The binder covers a surface made mostly of strands and loops, where a patch of hydrophobic side chains is bordered by charged and polar ones. This surface belongs to the target, a SPOR domain-containing protein from Eubacteriales, possibly shown as a single domain.

Target sequence: MPGSKVTDDGYVRGYYFKIPKDASDRRLTQININGGDYHVFGIRLGDSVEQAAEKLKQRGYKRTKSMEDIYREGIHRTRFQKELVIIDLQTEMNSQIIKGISVLTDYP

Starting minibinder, 77 residues: MSARTRRQLEQLDELRSVLFNYVEQVLRHRVSRRAAARLLRRADRRYRRYVRAFLRGRLSFEETWRRTEEAFDEALS

Predicted structure:
Amino acid sequence: MPGSKVTDDGYVRGYYFKIPKDASDRRLTQININGGDYHVFGIRLGDSVEQAAEKLKQRGYKRTKSMEDIYREGIHRTRFQKELVIIDLQTEMNSQIIKGISVLTDYP
Amino acid sequence: MSARTRRQLEQLDELRSVLFNYVEQVLRHRVSRRAAARLLRRADRRYRRYVRAFLRGRLSFEETWRRTEEAFDEALS
């Protein structure tokens, strides 16, 4: 099983990890949206973080910590969480405009 | 129903919502709207069956989670 699958347009990627590391199979644990007209619960690329925060709050998500992306200088992530589901909104460091959305799930 | 079980159901429901949202959008680019709806309904029926088994004590929370992931991933096959 490949470690990731991507849409034909290249804009949405699902990631499959072994959890725990010694597992016999991979599990879908992360989904990234980096382009196109895709959305998560009505949140789209081009929305502001504050517009997204309102939508996520209405669904029961709580804003946790914002952080600079450790792999990409100048990229900031604002994190929201509900139970075991995490939604990261990626912006440029001095922008509120969403350029990427990640959905992460913990395996129990 | 216990508070623990209620929380676990909420976690499963949120997982299902995320997977459904993801699969729906992927399928829109591969098949007709009608075909996508059929595939999603099938995965969702499997999900509901697993949740019932979980509530009856026949599946663990961890196994219900795993089978839910599988049901929606298989809709993309």

The binder meets the target mainly through its first and third helices. Every structure and binding outcome here comes from computation, and none from measurement. Each step makes one swap in the reference, the best design so far, which at first is the starting minibinder.

## Step 1: p.Phe20Ala

Is the p.Phe20Ala variant predicted to bind the target worse than the reference?

Result: No, better, and the swap is kept. Neither side chain at this helix 1 position steadily touches the target. Elsewhere, binder Arg7 and Glu14 settle against target Glu83 and Arg59 respectively. A like-charge pairing of binder Glu10 with target Glu83 disappears, though another arises between binder Glu70 and target Asp25. The benefit is probably indirect.

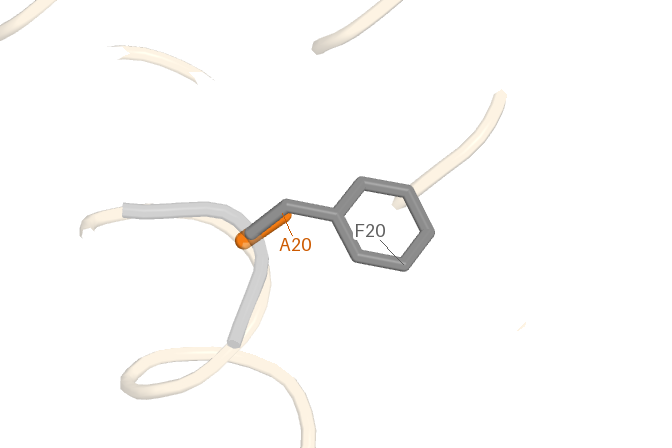
The p.Phe20Ala site, with the old side chain gray and the new orange; target residues, blue in close-ups, are too distant to appear. These views use one predicted model apiece and draw its polar contacts as dashes; some don't hold up in repeat predictions, and the text doesn't count them.

## Step 2: p.Glu69Asp

True or false: p.Glu69Asp changes predicted binding very little?

Result: False; it deteriorates sharply. Binder Glu69, on helix 3, forms a salt bridge with target Arg27, whereas the variant cannot be placed reliably. Aspartate keeps the charge but is one carbon shorter, suggesting that reach matters.

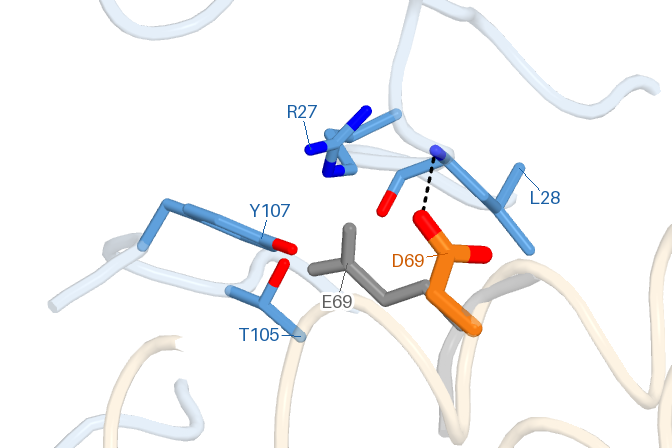
The p.Glu69Asp site with target Arg27, Leu28, Thr105 and Tyr107.

## Step 3: p.Tyr22Asn

What verdict describes the predicted binding consequence of p.Tyr22Asn?

Result: Decline, and a large one. On helix 1, binder Tyr22 rests against target Val12, Gly14, Leu28 and Ile31. With asparagine, the binder sits differently and this position meets target Phe17. A small polar group probably cannot cover the hydrophobic patch as the ring does.

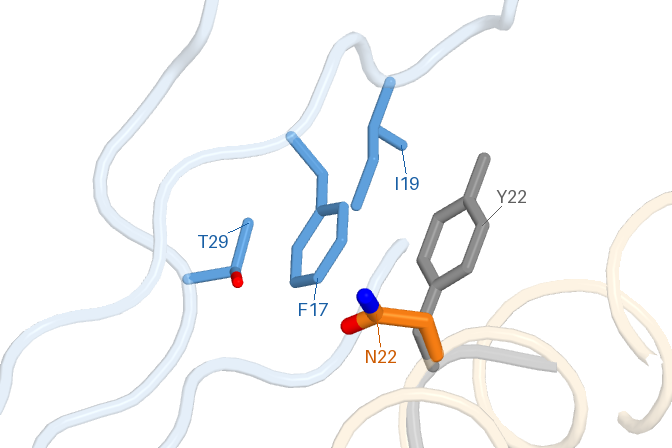
The p.Tyr22Asn site, with the old binder overlaid on the new pose, beside target Phe17, Ile19 and Thr29.

## Step 4: p.Gln11His

Does p.Gln11His compromise predicted binding?

Result: Yes, severely. Binder Gln11, on helix 1, lies against target Glu83, and with histidine no dependable arrangement of the complex emerges. A rigid ring may fit poorly where a flexible amide is accommodated.

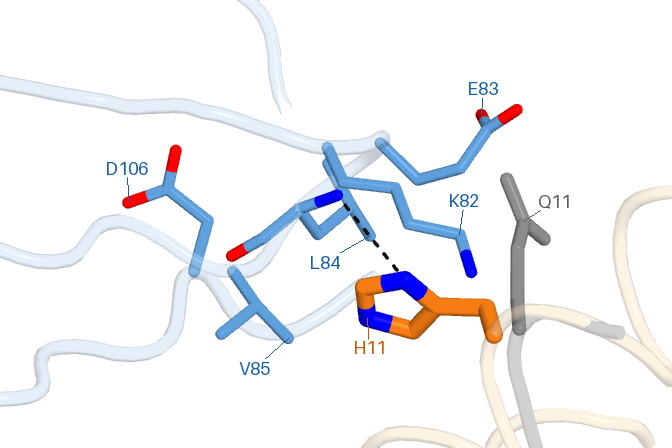
The p.Gln11His site with target Lys82, Glu83, Leu84, Val85 and Asp106.

## Step 5: p.Asp73Glu

Where does p.Asp73Glu stand relative to the reference in predicted binding?

Result: Far behind. Binder Asp73, on helix 3, forms a salt bridge with target Lys5 and both touches and hydrogen-bonds to target Tyr16. The variant's placement is uncertain. Since the charge is unchanged, the extra length may put the acid out of register.

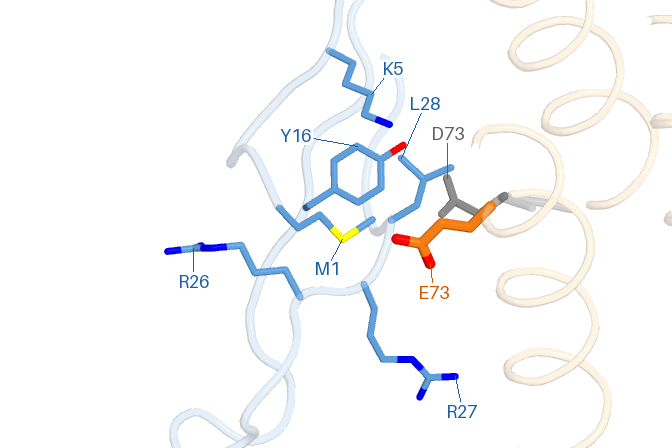
The p.Asp73Glu site with target Lys5, Tyr16, Arg27 and their neighbours.

## Step 6: p.Arg7Asn

Is the p.Arg7Asn variant expected to bind worse than the reference?

Result: Yes, much worse. Binder Arg7, early in helix 1, leans on target Glu83 in a salt bridge, while the short, neutral asparagine finds no lasting partner. Among other shifts, binder Glu69 loses its bridge to target Arg27. New contacts, such as binder Trp65 against target Tyr107, apparently do not compensate.

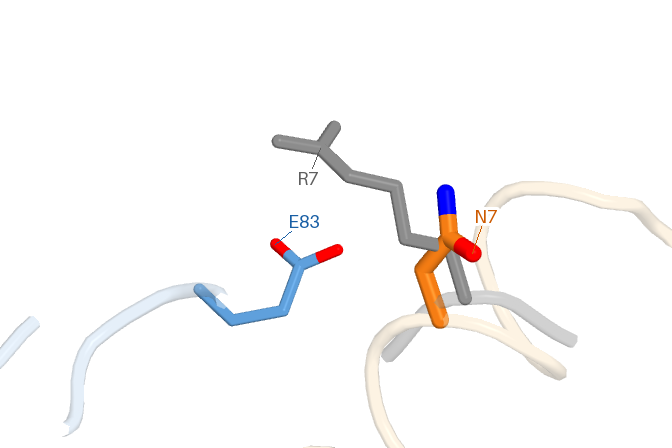
The p.Arg7Asn site with target Glu83.

## Step 7: p.Val18Met

True or false: p.Val18Met makes little difference to modelled binding?

Result: False; it deteriorates greatly. Binder Val18, on helix 1, nestles against target Phe41 and Val103, but the methionine variant has no trustworthy docking position. Both side chains are hydrophobic, so methionine's long, flexible shape is the likelier problem.

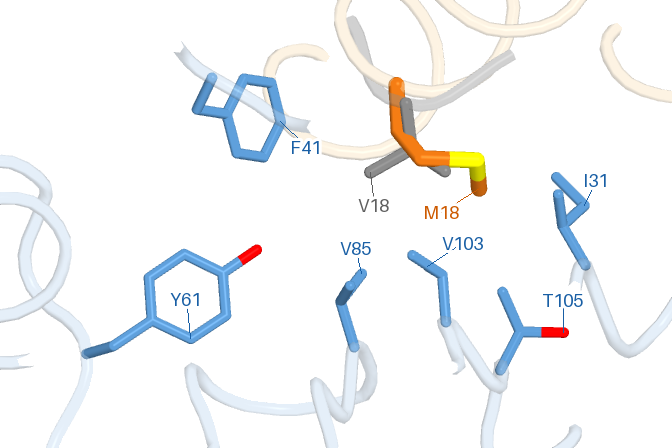
The p.Val18Met variant overlaid on the earlier design's pose, with target residues including Phe41, Val85 and Val103.

## Step 8: p.Val18Ile

What is the predicted binding consequence of p.Val18Ile?

Result: Improvement. The swap joins Ala20 in the reference. Binder Ile18 retains valine's contacts with target Phe41 and Val103 and also reaches Val85, although binder Glu14 loses touch with that residue and binder Arg7 loosens from target Glu83. Unlike methionine, isoleucine keeps valine's branch near the backbone, so it plausibly fills more space with a similar shape.

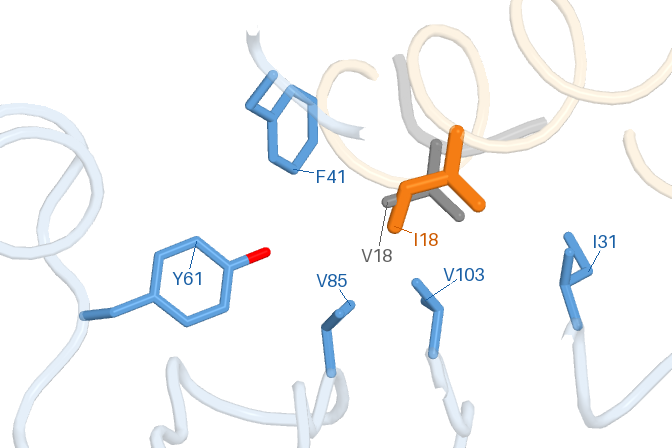
The p.Val18Ile site with target Ile31, Phe41, Tyr61, Val85 and Val103.

## Step 9: p.Arg7Tyr

Is p.Arg7Tyr expected to compromise binding?

Result: Yes, badly. Binder Arg7 now only grazes target Glu83, and tyrosine makes no persistent contact. So small a change does not explain the drop, though longer-range attraction between arginine and the acid may matter.

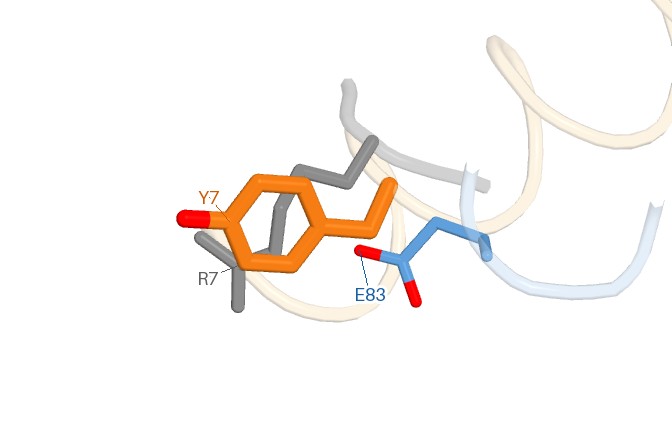
The p.Arg7Tyr site with target Glu83.

## Step 10: p.Glu69Asp

Where does p.Glu69Asp stand in predicted binding, now that the reference carries Ile18?

Result: Far behind. The salt bridge from binder Glu69 to target Arg27 gives way to glancing contacts with target Arg26, Arg27, Leu28 and Tyr107. This supports the idea that aspartate is too short to pair well here.

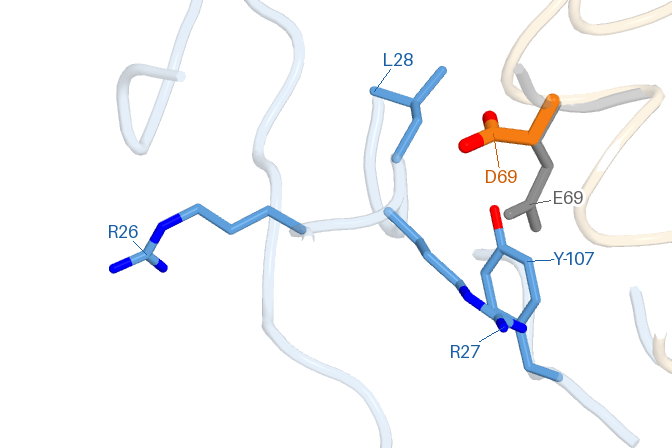
The p.Glu69Asp site with target Arg26, Arg27, Leu28 and Tyr107.

## Step 11: p.Gln11Tyr

Is the p.Gln11Tyr variant modelled as a worse binder than the reference?

Result: Yes, far worse. Binder Gln11 sits against target Glu83, whereas the tyrosine variant cannot be positioned with confidence. As with histidine, a ring may be too bulky or stiff beside this target loop.

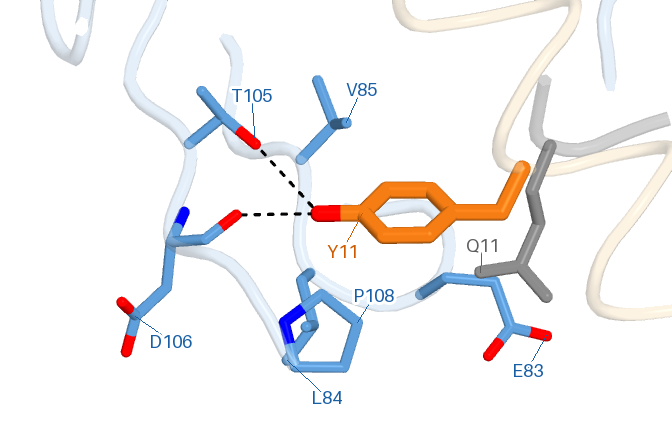
The p.Gln11Tyr site with target Glu83, Leu84, Val85 and their neighbours.

## Step 12: p.Gln11His

True or false: with Ile18 in the reference, p.Gln11His changes predicted binding very little?

Result: False; it deteriorates steeply. Replacing binder Gln11, which still touches target Glu83, again leaves the complex poorly defined. The swap at binder position 18 does not rescue histidine.

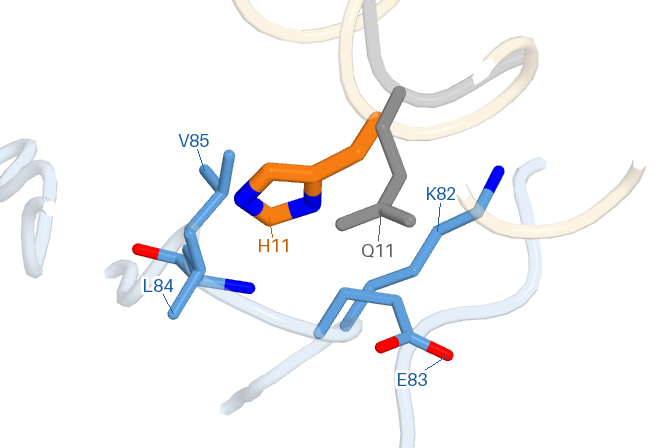
The p.Gln11His site with target Lys82, Glu83, Leu84 and Val85.

## Step 13: p.Glu69Ala

Which verdict sums up the computed effect of p.Glu69Ala on binding?

Result: Decline, by a wide margin. Alanine has neither the charge nor the reach that binder Glu69 uses to pair with target Arg27, and no reliable bound arrangement is found.

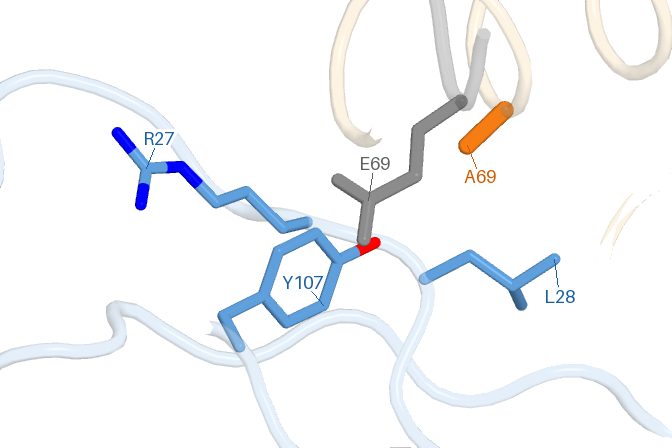
The p.Glu69Ala site with target Arg27, Leu28 and Tyr107.

## Step 14: p.Arg30Trp

Does p.Arg30Trp compromise modelled binding?

Result: Yes, it weakens it. Binder Arg30, in the loop after helix 1, only brushes target Val6, and tryptophan only brushes target Asp8. Binder Ser17 gains a hydrogen bond to target Arg59, but binder Arg28 loses its salt bridge with target Asp37, which may contribute to the decline.

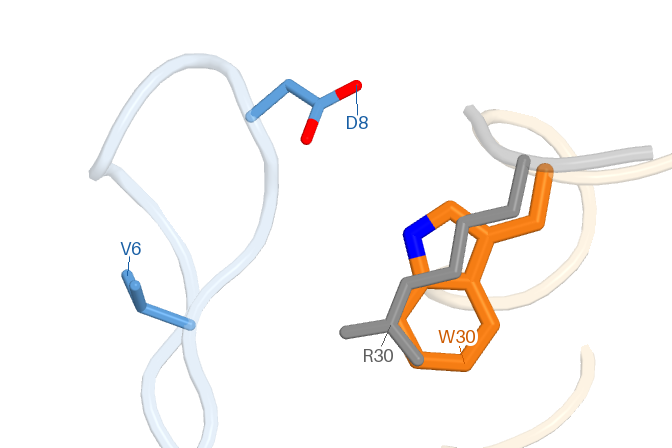
The p.Arg30Trp site with target Val6 and Asp8.

## Step 15: p.Asp73Tyr

How does p.Asp73Tyr compare with the reference in expected binding?

Result: It falls far behind. Binder Tyr73 still touches target Tyr16, adds Arg27 and Leu28, and hydrogen-bonds to the latter's backbone. However, it gives up aspartate's salt bridge to target Lys5 and hydrogen bond to target Tyr16. Extra packing seems a poor substitute for a short, well-placed acid.

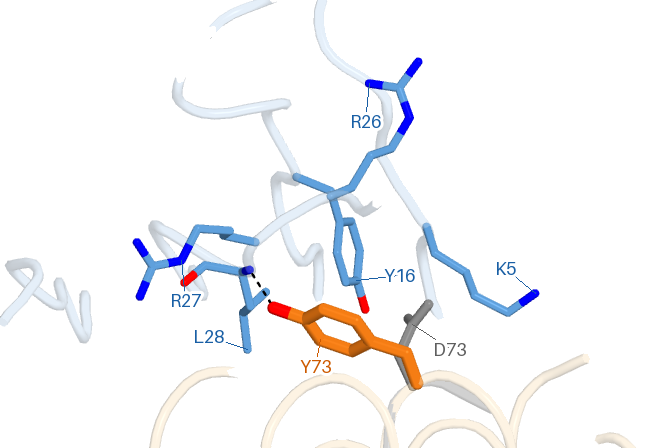
The p.Asp73Tyr site with target Lys5, Tyr16, Arg26, Arg27 and Leu28.

## Step 16: p.Glu69Met

Is the p.Glu69Met variant predicted to bind worse than the reference?

Result: Yes, much worse. Methionine approaches the length of binder Glu69 but cannot form its salt bridge with target Arg27, and the binder's placement becomes doubtful. Taken with aspartate and alanine, this suggests that both charge and length are needed.

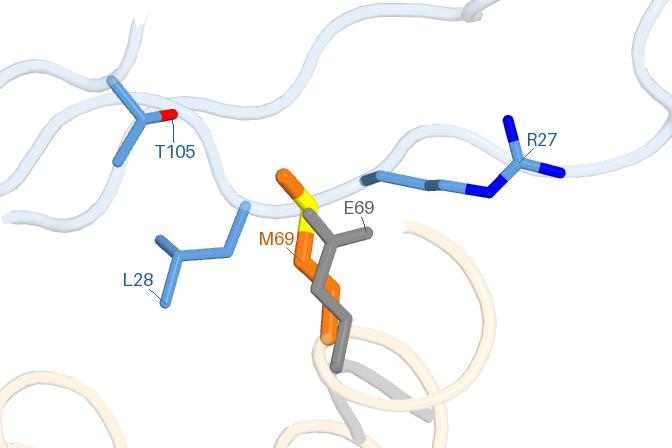
The p.Glu69Met site with target Arg27, Leu28 and Thr105.

## Step 17: p.Arg46Ala

True or false: p.Arg46Ala leaves computed binding nearly unchanged?

Result: False; it improves, and the swap enters the reference. Binder position 46 lies on helix 2, where neither side chain has a steady target partner. Elsewhere, binder Tyr22 gains a hydrogen bond to target Tyr16, and binder Arg28 loses its bridge to target Asp37. The contacts do not clearly explain the gain. That bridge also disappears with p.Arg30Trp, so its loss alone is a weak explanation for that decline.

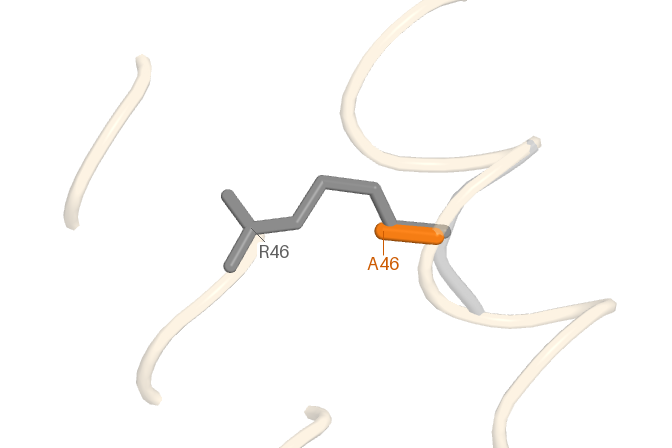
The p.Arg46Ala site, with no target residue near enough to draw.

## Step 18: p.Glu10Arg

What does p.Glu10Arg bring to predicted binding?

Result: Decline. Binder Glu10, on helix 1, has no stable target contact, while arginine forms a salt bridge with target Glu83 and binder Gln11 comes to rest on target Leu84. These apparently favorable contacts leave the outcome unexplained.

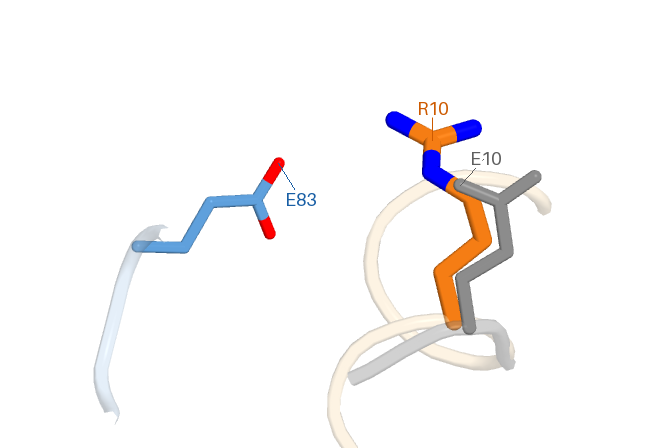
The p.Glu10Arg site with target Glu83.

## Step 19: p.Tyr22Trp

Does p.Tyr22Trp compromise predicted binding?

Result: No, it strengthens it, and the swap is kept. Binder Trp22 preserves tyrosine's contacts with target Val12, Gly14, Leu28 and Ile31 and its hydrogen bond to Tyr16, while extending to target Lys5 and Arg13. The larger ring probably covers this patch more fully. Binder Arg30 and Arg66 also gain salt bridges to target Asp8 and Asp25 respectively, although binder Asp73 loses its polar links to target Lys5 and Tyr16.

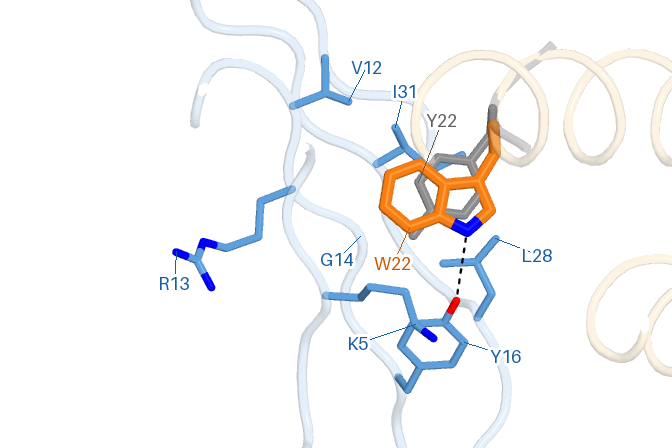
The p.Tyr22Trp site with target Lys5, Val12, Arg13, Gly14, Tyr16, Leu28 and Ile31.

## What the predictions favor

The best design combines p.Phe20Ala, p.Val18Ile, p.Arg46Ala and p.Tyr22Trp. It is predicted to bind far better than the start, with a confidently modelled interface.

Final sequence: MSARTRRQLEQLDELRSILANWVEQVLRHRVSRRAAARLLRRADRAYRRYVRAFLRGRLSFEETWRRTEEAFDEALS

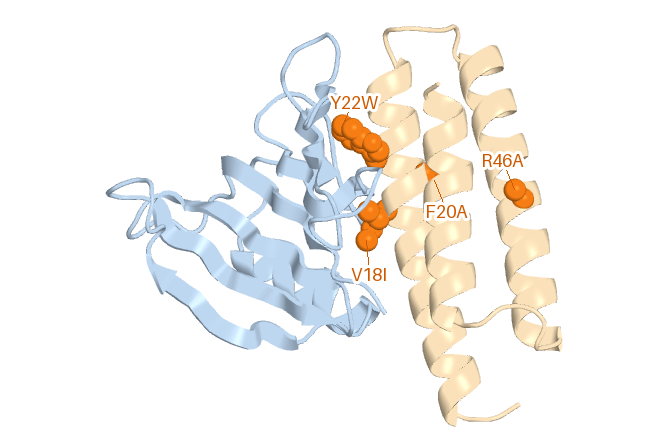
The whole final complex, with the target pale blue, the binder pale orange and side chains that differ from the start as orange spheres.

On binder helix 1, the predictions favor a branched hydrophobic residue at position 18, best served by isoleucine against target Phe41, Val85 and Val103, and a large aromatic at 22, best served by tryptophan over target Val12, Leu28 and Ile31. Near target Glu83, they favor binder Gln11 and Arg7. On helix 3, binder Glu69 appears to supply both the charge and the reach for target Arg27. Aspartate is preferred at binder position 73 alongside Tyr22, but its role alongside Trp22 is untested. Away from the interface, alanine is favored at binder positions 20 and 46.

Binder Glu14 also pairs with target Arg59 and Lys82, and binder Trp65 lies against target Leu84 and Pro108, though no swap tests either.

In the binder, the predictions argue against rings at 11, methionine at 18, asparagine at 22, tryptophan at 30, neutral replacements at 7 or 69, and changing the length of the acid at 69 or 73. They also disfavor Arg10 and Tyr73, whose new contacts come with weaker predicted binding.